How a nanobody's side chains suit an acidic helix on an XRE-family regulator

Look first at Asp50. This acid sits on a helix of the target, with Glu54 one turn further along and a greasy strip of Phe43, Val46 and Leu47 close by. A binder landing here has to deal with negative charge and oily surface side by side. The target is an XRE-family DNA-binding transcriptional regulator from Lactobacillales, with a helix-turn-helix domain.

Target sequence: MKNKVRGYRTMGGYNQKQLADILEITPQSLSAKENGRRSFNDFEKVLLLDLFKEIEPELTIDKLFFDQEVSKS

The binder is a nanobody, a single antibody domain that makes most of its contacts through three loops, CDR1 to CDR3. Residues are numbered sequentially along each chain, not by an antibody scheme.

Starting nanobody: DVQLVESGGGLVQPGGSLRLSCAYSGSGFRILIIDWYRQAPGKERELVAGIIISRASDADSTNYADSVKGRFTISRDSAKNTVYLQMNSLKPEDTAVYYCNAKALRNRILYGYWGQGTQVTVSS

Here is the predicted structure of the unmutated complex.
Amino acid sequence: MKNKVRGYRTMGGYNQKQLADILEITPQSLSAKENGRRSFNDFEKVLLLDLFKEIEPELTIDKLFFDQEVSKS
Amino acid sequence: DVQLVESGGGLVQPGGSLRLSCAYSGSGFRILIIDWYRQAPGKERELVAGIIISRASDADSTNYADSVKGRFTISRDSAKNTVYLQMNSLKPEDTAVYYCNAKALRNRILYGYWGQGTQVTVSS
Repeated sequence: MKNKVRGYRTMGGYNQKQLADILEITPQSLSAKENGRRSFNDFEKVLLLDLFKEIEPELTIDKLFFDQEVSKS
Repeated sequence: DVQLVESGGGLVQPGGSLRLSCAYSGSGFRILIIDWYRQAPGKERELVAGIIISRASDADSTNYADSVKGRFTISRDSAKNTVYLQMNSLKPEDTAVYYCNAKALRNRILYGYWGQGTQVTVSS
């Protein structure tokens, strides 16, 4: 499943270790989740949304975790 | 630094209720998560409940240990910078020191802070 977590992490100036620490997972697990090989759980999604709204206040769960509104218009 | 002050502990009969409070403050920090932990004598500290401190919504994301689900409720009052633990249907096995824990960001680094604890005793 495609997501934009890496993009927003980079915009926020976080490296993978810093974000993995916030989510209480390993950097390897974060890498797998960013690449879409593993899913973020609900707790992780809410925390990431709240964190990344500092960059983009109108960010939604759908925009961050699903590429549903891009290019299909 | 982040400061946490717990209150509301005490002695209560089985089946009774208590409401714990955790007042938090931290100039220069973004408080992300407030958790309640407890530690009974001779036991390891265990997570009881947690809440994400969302700045964008009044809707809170919460989680609970299985042993307290349906009996305990975590909530917050953002105007007072306080998190509450409502403990209902208390049992002797809930006897412990209850600690508030904060996970807070400064400059993209996560820090952990602990309160001093408040004693809860459930005894007939």

Every effect on binding below is a computational call, based on how a structure prediction model scored the interface. The structures are predicted too, and nothing here was measured. Each variant was built on the working design, meaning the best one so far.

The first variant put glycine in place of Arg30, in CDR1. It is predicted to bind much more weakly, so the working design stayed as it was. Arg30 had paired its positive charge with the target's Asp50 and Glu54 and hydrogen-bonded to the backbone of Asp50. Glycine has no side chain to do either, which probably explains the drop, though the model gave no pose reliable enough to show new contacts.

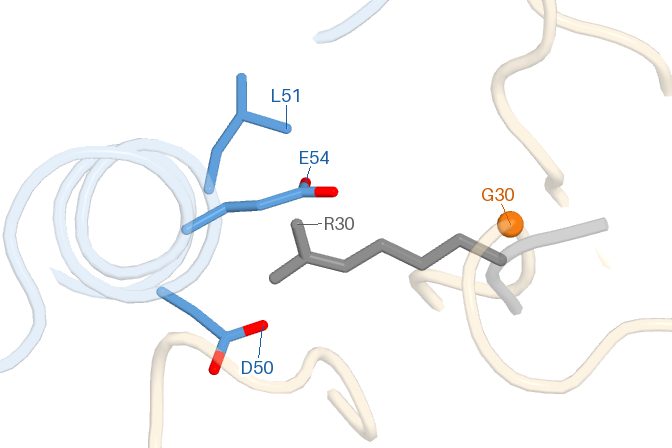
Glycine (orange) in place of Arg30 (gray), laid onto the earlier design's pose, with the target's Asp50, Leu51 and Glu54 in blue. Only one of the repeated predictions is pictured each time, with dashes for its possible hydrogen bonds; the text follows the consensus of the predictions, so the two can differ.

Next came threonine in place of Ile52, in CDR2. This variant is predicted to bind more weakly and was not kept. Ile52 had rested against the target's Phe43, Val46 and Leu47. Threonine is smaller and more polar, likely a poorer match for that oily strip, but again the predicted pose was too uncertain to read contacts from.

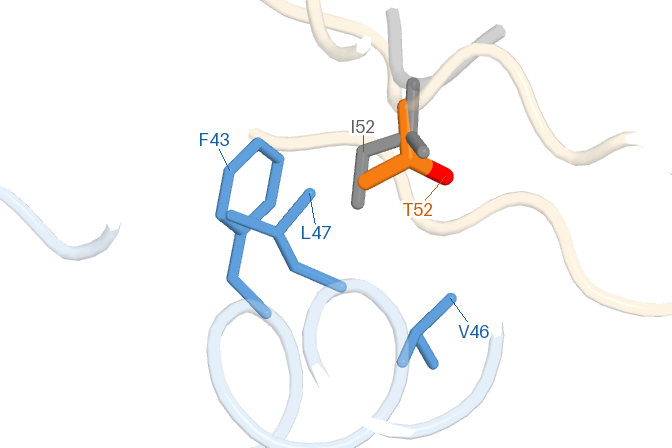
Threonine in place of Ile52, near the target's Phe43, Val46 and Leu47.

Two CDR3 substitutions were then made together: arginine in place of Lys103 and threonine in place of Ile109. The pair is predicted to bind more weakly, and the working design was unchanged. The contacts don't explain why. Arg103 kept the salt bridge to the target's Glu24 that Lys103 had made, and residue 109 touched Gln18 only lightly before and after. Nor can the two effects be separated.

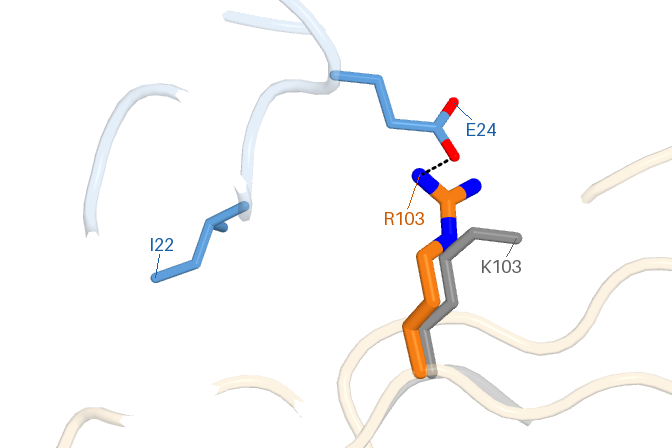
Arginine in place of Lys103, near the target's Ile22 and Glu24.

Another pair followed: phenylalanine in place of Ala56 in CDR2, and arginine in place of Gly112 in CDR3. Together they are predicted to bind more tightly, and this became the working design. Ala56 had touched only the target's Lys53, while Phe56 covered both Lys53 and Glu54. Gly112 had made no lasting contact, whereas Arg112 formed salt bridges with Asp21 and Glu24 and hydrogen-bonded to the backbone of Asp21. More surface and more charge pairing plausibly both helped, but the pair doesn't show how much each gave.

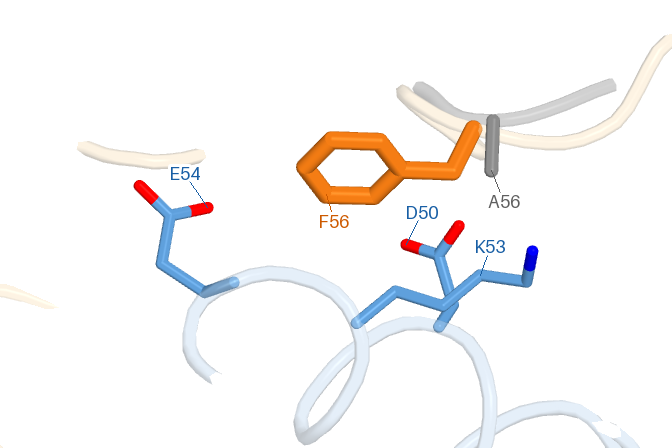
Phenylalanine in place of Ala56, near the target's Asp50, Lys53 and Glu54.

The following variant carried glycine in place of Arg108 and lysine in place of Arg112, both in CDR3. It is predicted to bind much more weakly, so neither substitution was carried forward. Arg108 had lain against the target's Gly13 and Tyr14 and hydrogen-bonded to the backbone of Gly13; Gly108 only grazed Tyr14 and Gln18. Lys112 held no steady contact. Losing a long, charged side chain at 108 is a likely cause, but this variant alone can't assign the blame.

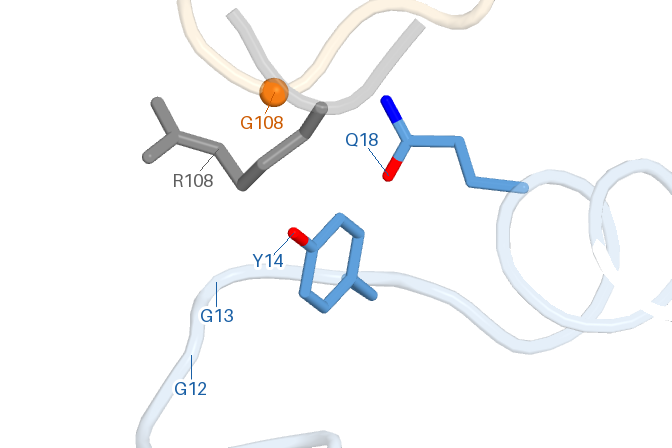
Glycine in place of Arg108, near the target's Gly12, Gly13, Tyr14 and Gln18.

Lysine in place of Arg112 was then tried by itself. Predicted binding was about the same, and the working design kept its arginine. Lys112 lost the contacts with Asp21 but still paired with Glu24, so a positive charge may be most of what this spot needs. It also suggests that the loss of Arg108 did most of the harm in the previous variant.

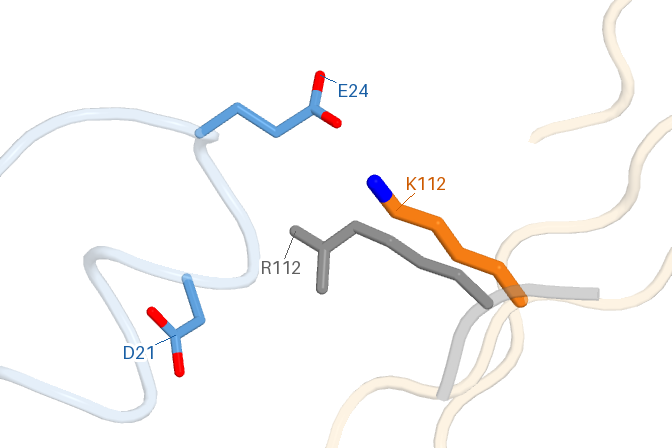
Lysine in place of Arg112, near the target's Asp21 and Glu24.

Attention moved to CDR2, with aspartate in place of Ser54. The model expects weaker binding, and the substitution was dropped. Ser54 had hydrogen-bonded to the target's Asp50. Asp54 sat against that same residue with a matching negative charge, and repulsion between the two is the probable reason.

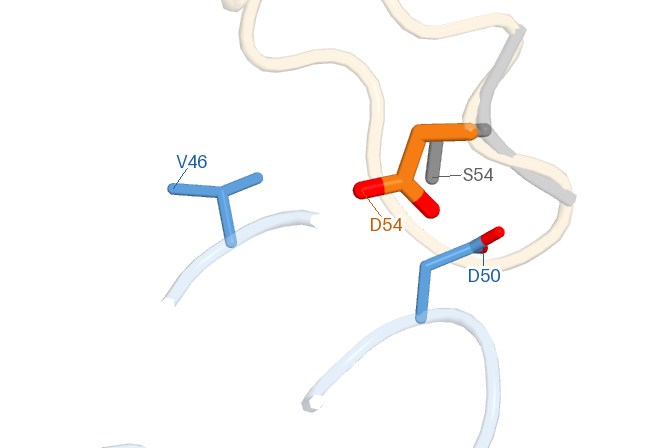
Aspartate in place of Ser54, near the target's Val46 and Asp50.

Two leucines came next, in place of Ile53 and Phe56, both in CDR2. Predicted binding barely changed, and the working design stood. Residue 53 made only slight contact with the target's Asp50 either way, and Leu56 still covered Lys53 and Glu54 as Phe56 had. One oily side chain seems able to stand in for another here.

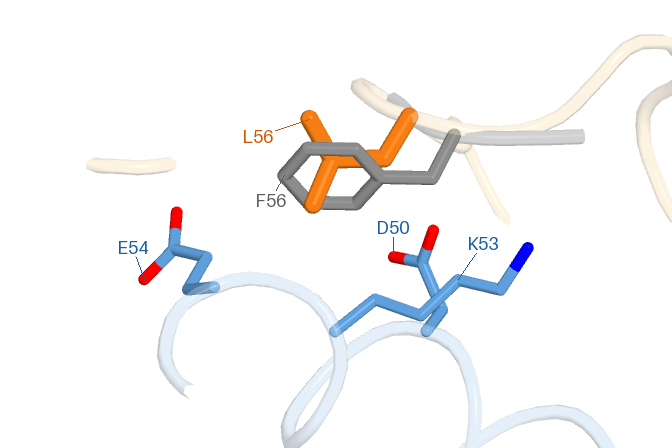
Leucine in place of Phe56, near the target's Asp50, Lys53 and Glu54.

Lysine in place of Phe56 was paired with leucine in place of Arg108. This variant is predicted to bind much more weakly and was set aside. Lys56 hardly met the target's Lys53, a residue of the same charge. Leu108 still lay against Gly13 and Tyr14, and its backbone hydrogen-bonded to Gln18, but the arginine's side-chain hydrogen bond to Gly13 was gone. Either loss could matter, and the pair leaves them tangled.

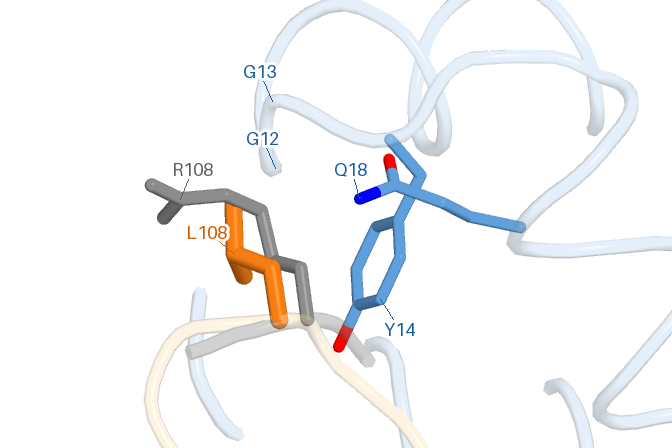
Leucine in place of Arg108, near the target's Gly12, Gly13, Tyr14 and Gln18.

Also in CDR3, aspartate was placed where Leu105 had been. Binding is predicted to be weaker, and the leucine stayed. Leu105 had nestled against the target's Tyr14 and Ile22. Asp105 gained a hydrogen bond to Tyr14 but gave up Ile22, and the binder's Arg108 lost its hold on Gly13. A charged group is probably a poor partner for the oily Ile22.

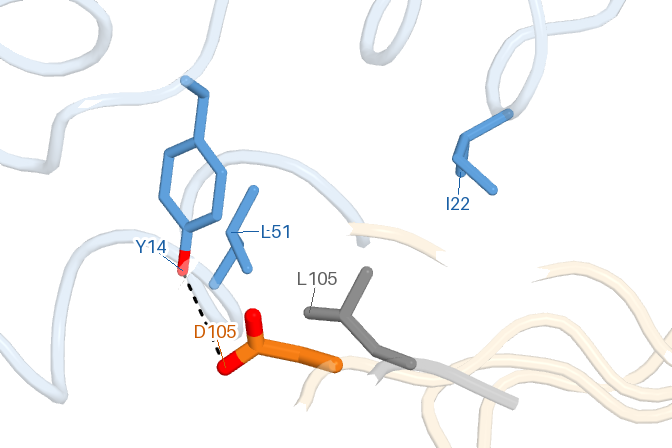
Aspartate in place of Leu105, near the target's Tyr14, Ile22 and Leu51.

Position 30 came up again, this time with histidine in place of Arg30. The variant is predicted to bind more weakly, so the arginine remained. His30 made only glancing contact with the target's Asp50 and Glu54, without the salt bridges or the hydrogen bond. Histidine is mostly uncharged at neutral pH, which may be why it is a weak substitute beside two acids.

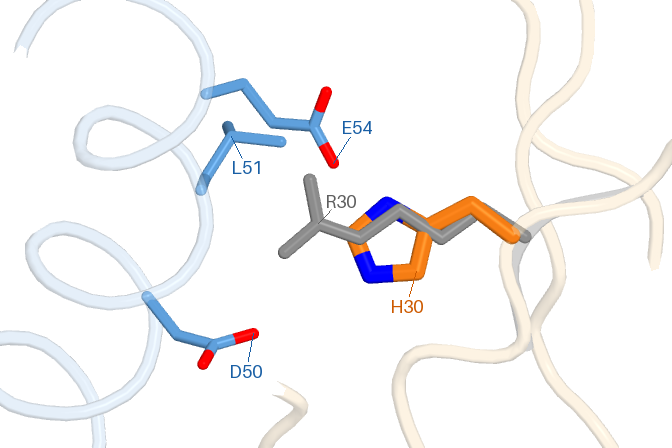
Histidine in place of Arg30, near the target's Asp50, Leu51 and Glu54.

Tyrosine in place of Ile109, in CDR3, was next. It is predicted to bind about as tightly as the working design, which was left alone. Both side chains met the target only lightly, at Gln18, so there was probably little here to gain or lose.

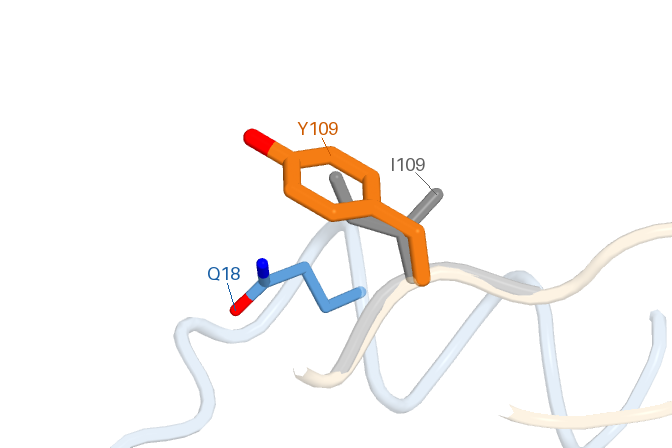
Tyrosine in place of Ile109, near the target's Gln18.

Back in CDR2, proline took the place of Ser54. This one is predicted to bind more tightly, and it became the new working design. The serine's hydrogen bond to the target's Asp50 disappeared, and Pro54 itself made only slight contact there. However, the binder's Ser57 now hydrogen-bonded to Asp50 through both its side chain and its backbone, and Arg30 reached Leu51. Proline is rigid, so it may have helped by settling the loop, though the contacts can't prove that.

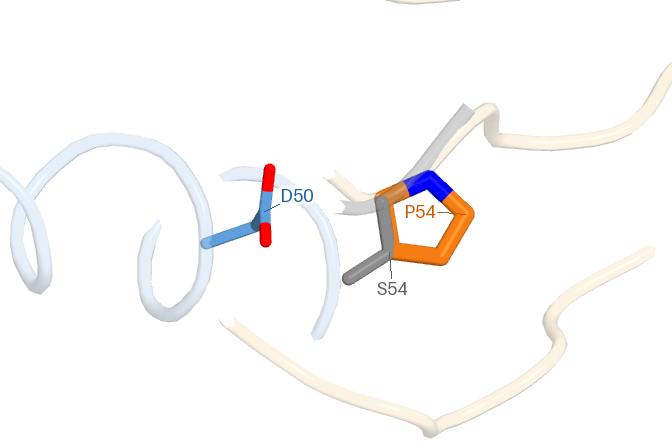
Proline in place of Ser54, near the target's Asp50.

The next variant combined lysine in place of Arg30 with tyrosine in place of Arg55. The pair is predicted to bind more weakly and went no further. Lys30 kept its salt bridge to the target's Glu54 but lost its contacts with Asp50, while the backbone of residue 55 held its hydrogen bond to Asp50. That points towards position 30, but the loss of positive charge at 55 could also have counted.

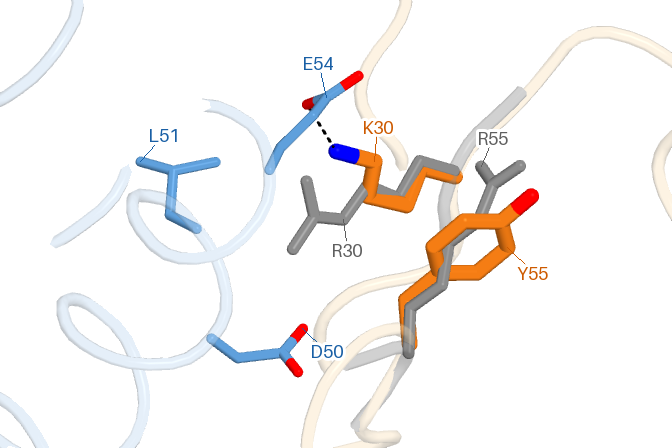
Lysine in place of Arg30 and tyrosine in place of Arg55, near the target's Asp50, Leu51 and Glu54.

Tryptophan in place of Ile33, in CDR1, followed. It is predicted to bind more tightly, and the working design took it on. Ile33 had touched the target's Phe43 and Leu47; Trp33 kept both and added Ile22 and Glu24. Its larger aromatic surface is the likely benefit, and it seems to outweigh small contacts lost by Lys103 and Leu105.

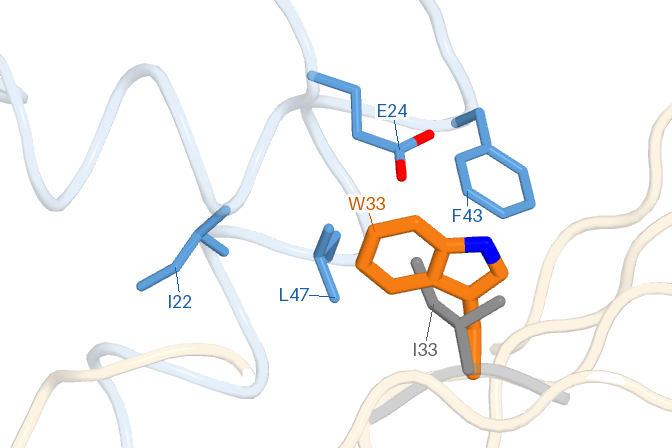
Tryptophan in place of Ile33, near the target's Ile22, Glu24, Phe43 and Leu47.

Glutamate in place of Arg55 tested a reversal of charge in CDR2. Predicted binding fell sharply, and the arginine stayed. The backbone of Arg55 had hydrogen-bonded to the target's Asp50, but Glu55 kept no steady contact at all. A negative charge brought towards Asp50 and Glu54 was probably repelled.

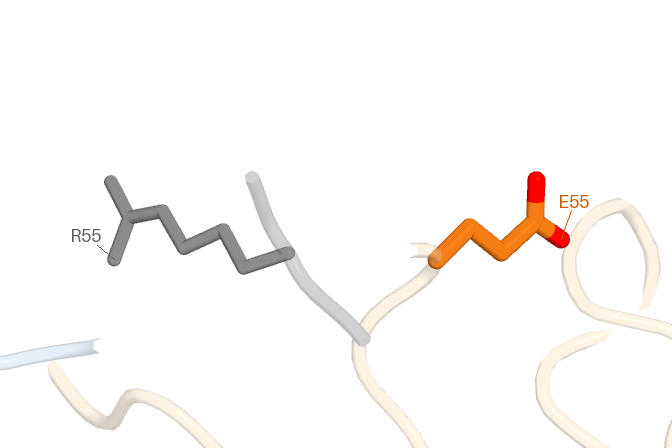
Glutamate in place of Arg55, with the old binder laid onto the new pose and no target residue close enough to be drawn.

Tyrosine was then tried in place of Arg30. It is predicted to bind more weakly, so the working design did not change. Tyr30 managed a hydrogen bond to the target's Asp50, but no salt bridge to Asp50 or Glu54. One polar contact apparently doesn't make up for the missing positive charge.

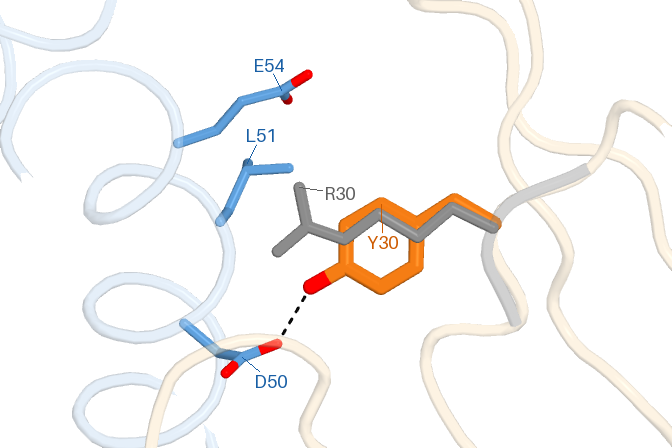
Tyrosine in place of Arg30, near the target's Asp50, Leu51 and Glu54.

Leucine in place of Ile52, in CDR2, was the last variant. Predicted binding was about the same, and the isoleucine was kept. Leu52 met the same Phe43, Val46 and Leu47 on the target, as might be expected of a side chain of equal size and similar oiliness.

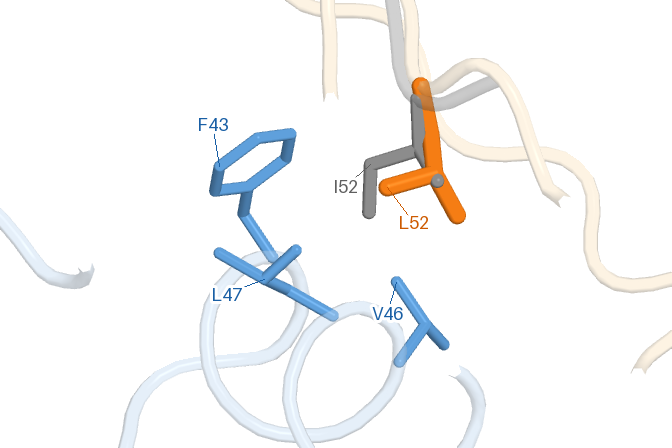
Leucine in place of Ile52, near the target's Phe43, Val46 and Leu47.

The best design overall is therefore the one with Trp33, Pro54, Phe56 and Arg112. It is predicted to bind much more tightly than the starting nanobody.

Final nanobody: DVQLVESGGGLVQPGGSLRLSCAYSGSGFRILWIDWYRQAPGKERELVAGIIIPRFSDADSTNYADSVKGRFTISRDSAKNTVYLQMNSLKPEDTAVYYCNAKALRNRILYRYWGQGTQVTVSS

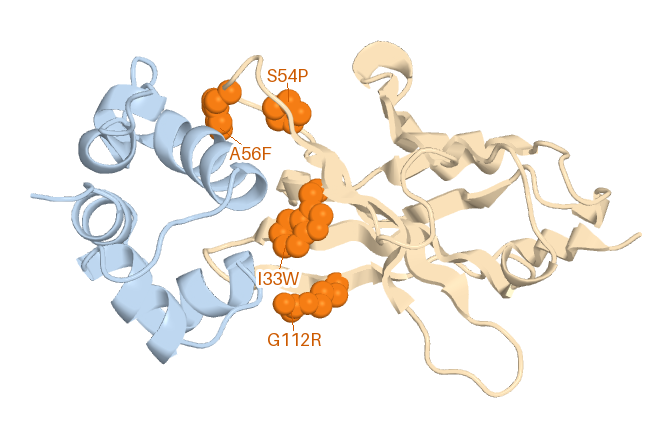
The whole final complex, with the target in pale blue, the binder in pale orange, and the side chains that differ from the start as orange spheres.

So what does this target want from a binder? Around Asp50 and Glu54, the predictions favor positive charge. Arginine at 30 is the clearest case, since glycine, histidine and tyrosine each cost predicted binding on their own; lysine was tried only alongside a change at 55. Keep acids out of this area: aspartate at 54 and glutamate at 55 both hurt, while proline at 54 was favored over serine.

Against Phe43, Val46 and Leu47, the predictions favor oily side chains: isoleucine or leucine at 52 rather than threonine, and tryptophan over isoleucine at 33. Leucine at 105 suits Ile22 better than aspartate does. At 56, phenylalanine or leucine looks better than lysine, though each was tested alongside another substitution.

By Asp21 and Glu24, arginine and lysine at 112 look interchangeable. Arginine at 108 seems important beside Gly13 and Tyr14, although it was only ever replaced as part of a pair. Position 109 makes little contact, and tyrosine there changed nothing. Lys103 is best left alone for now, because its one substitution came with another and the contacts didn't explain the result.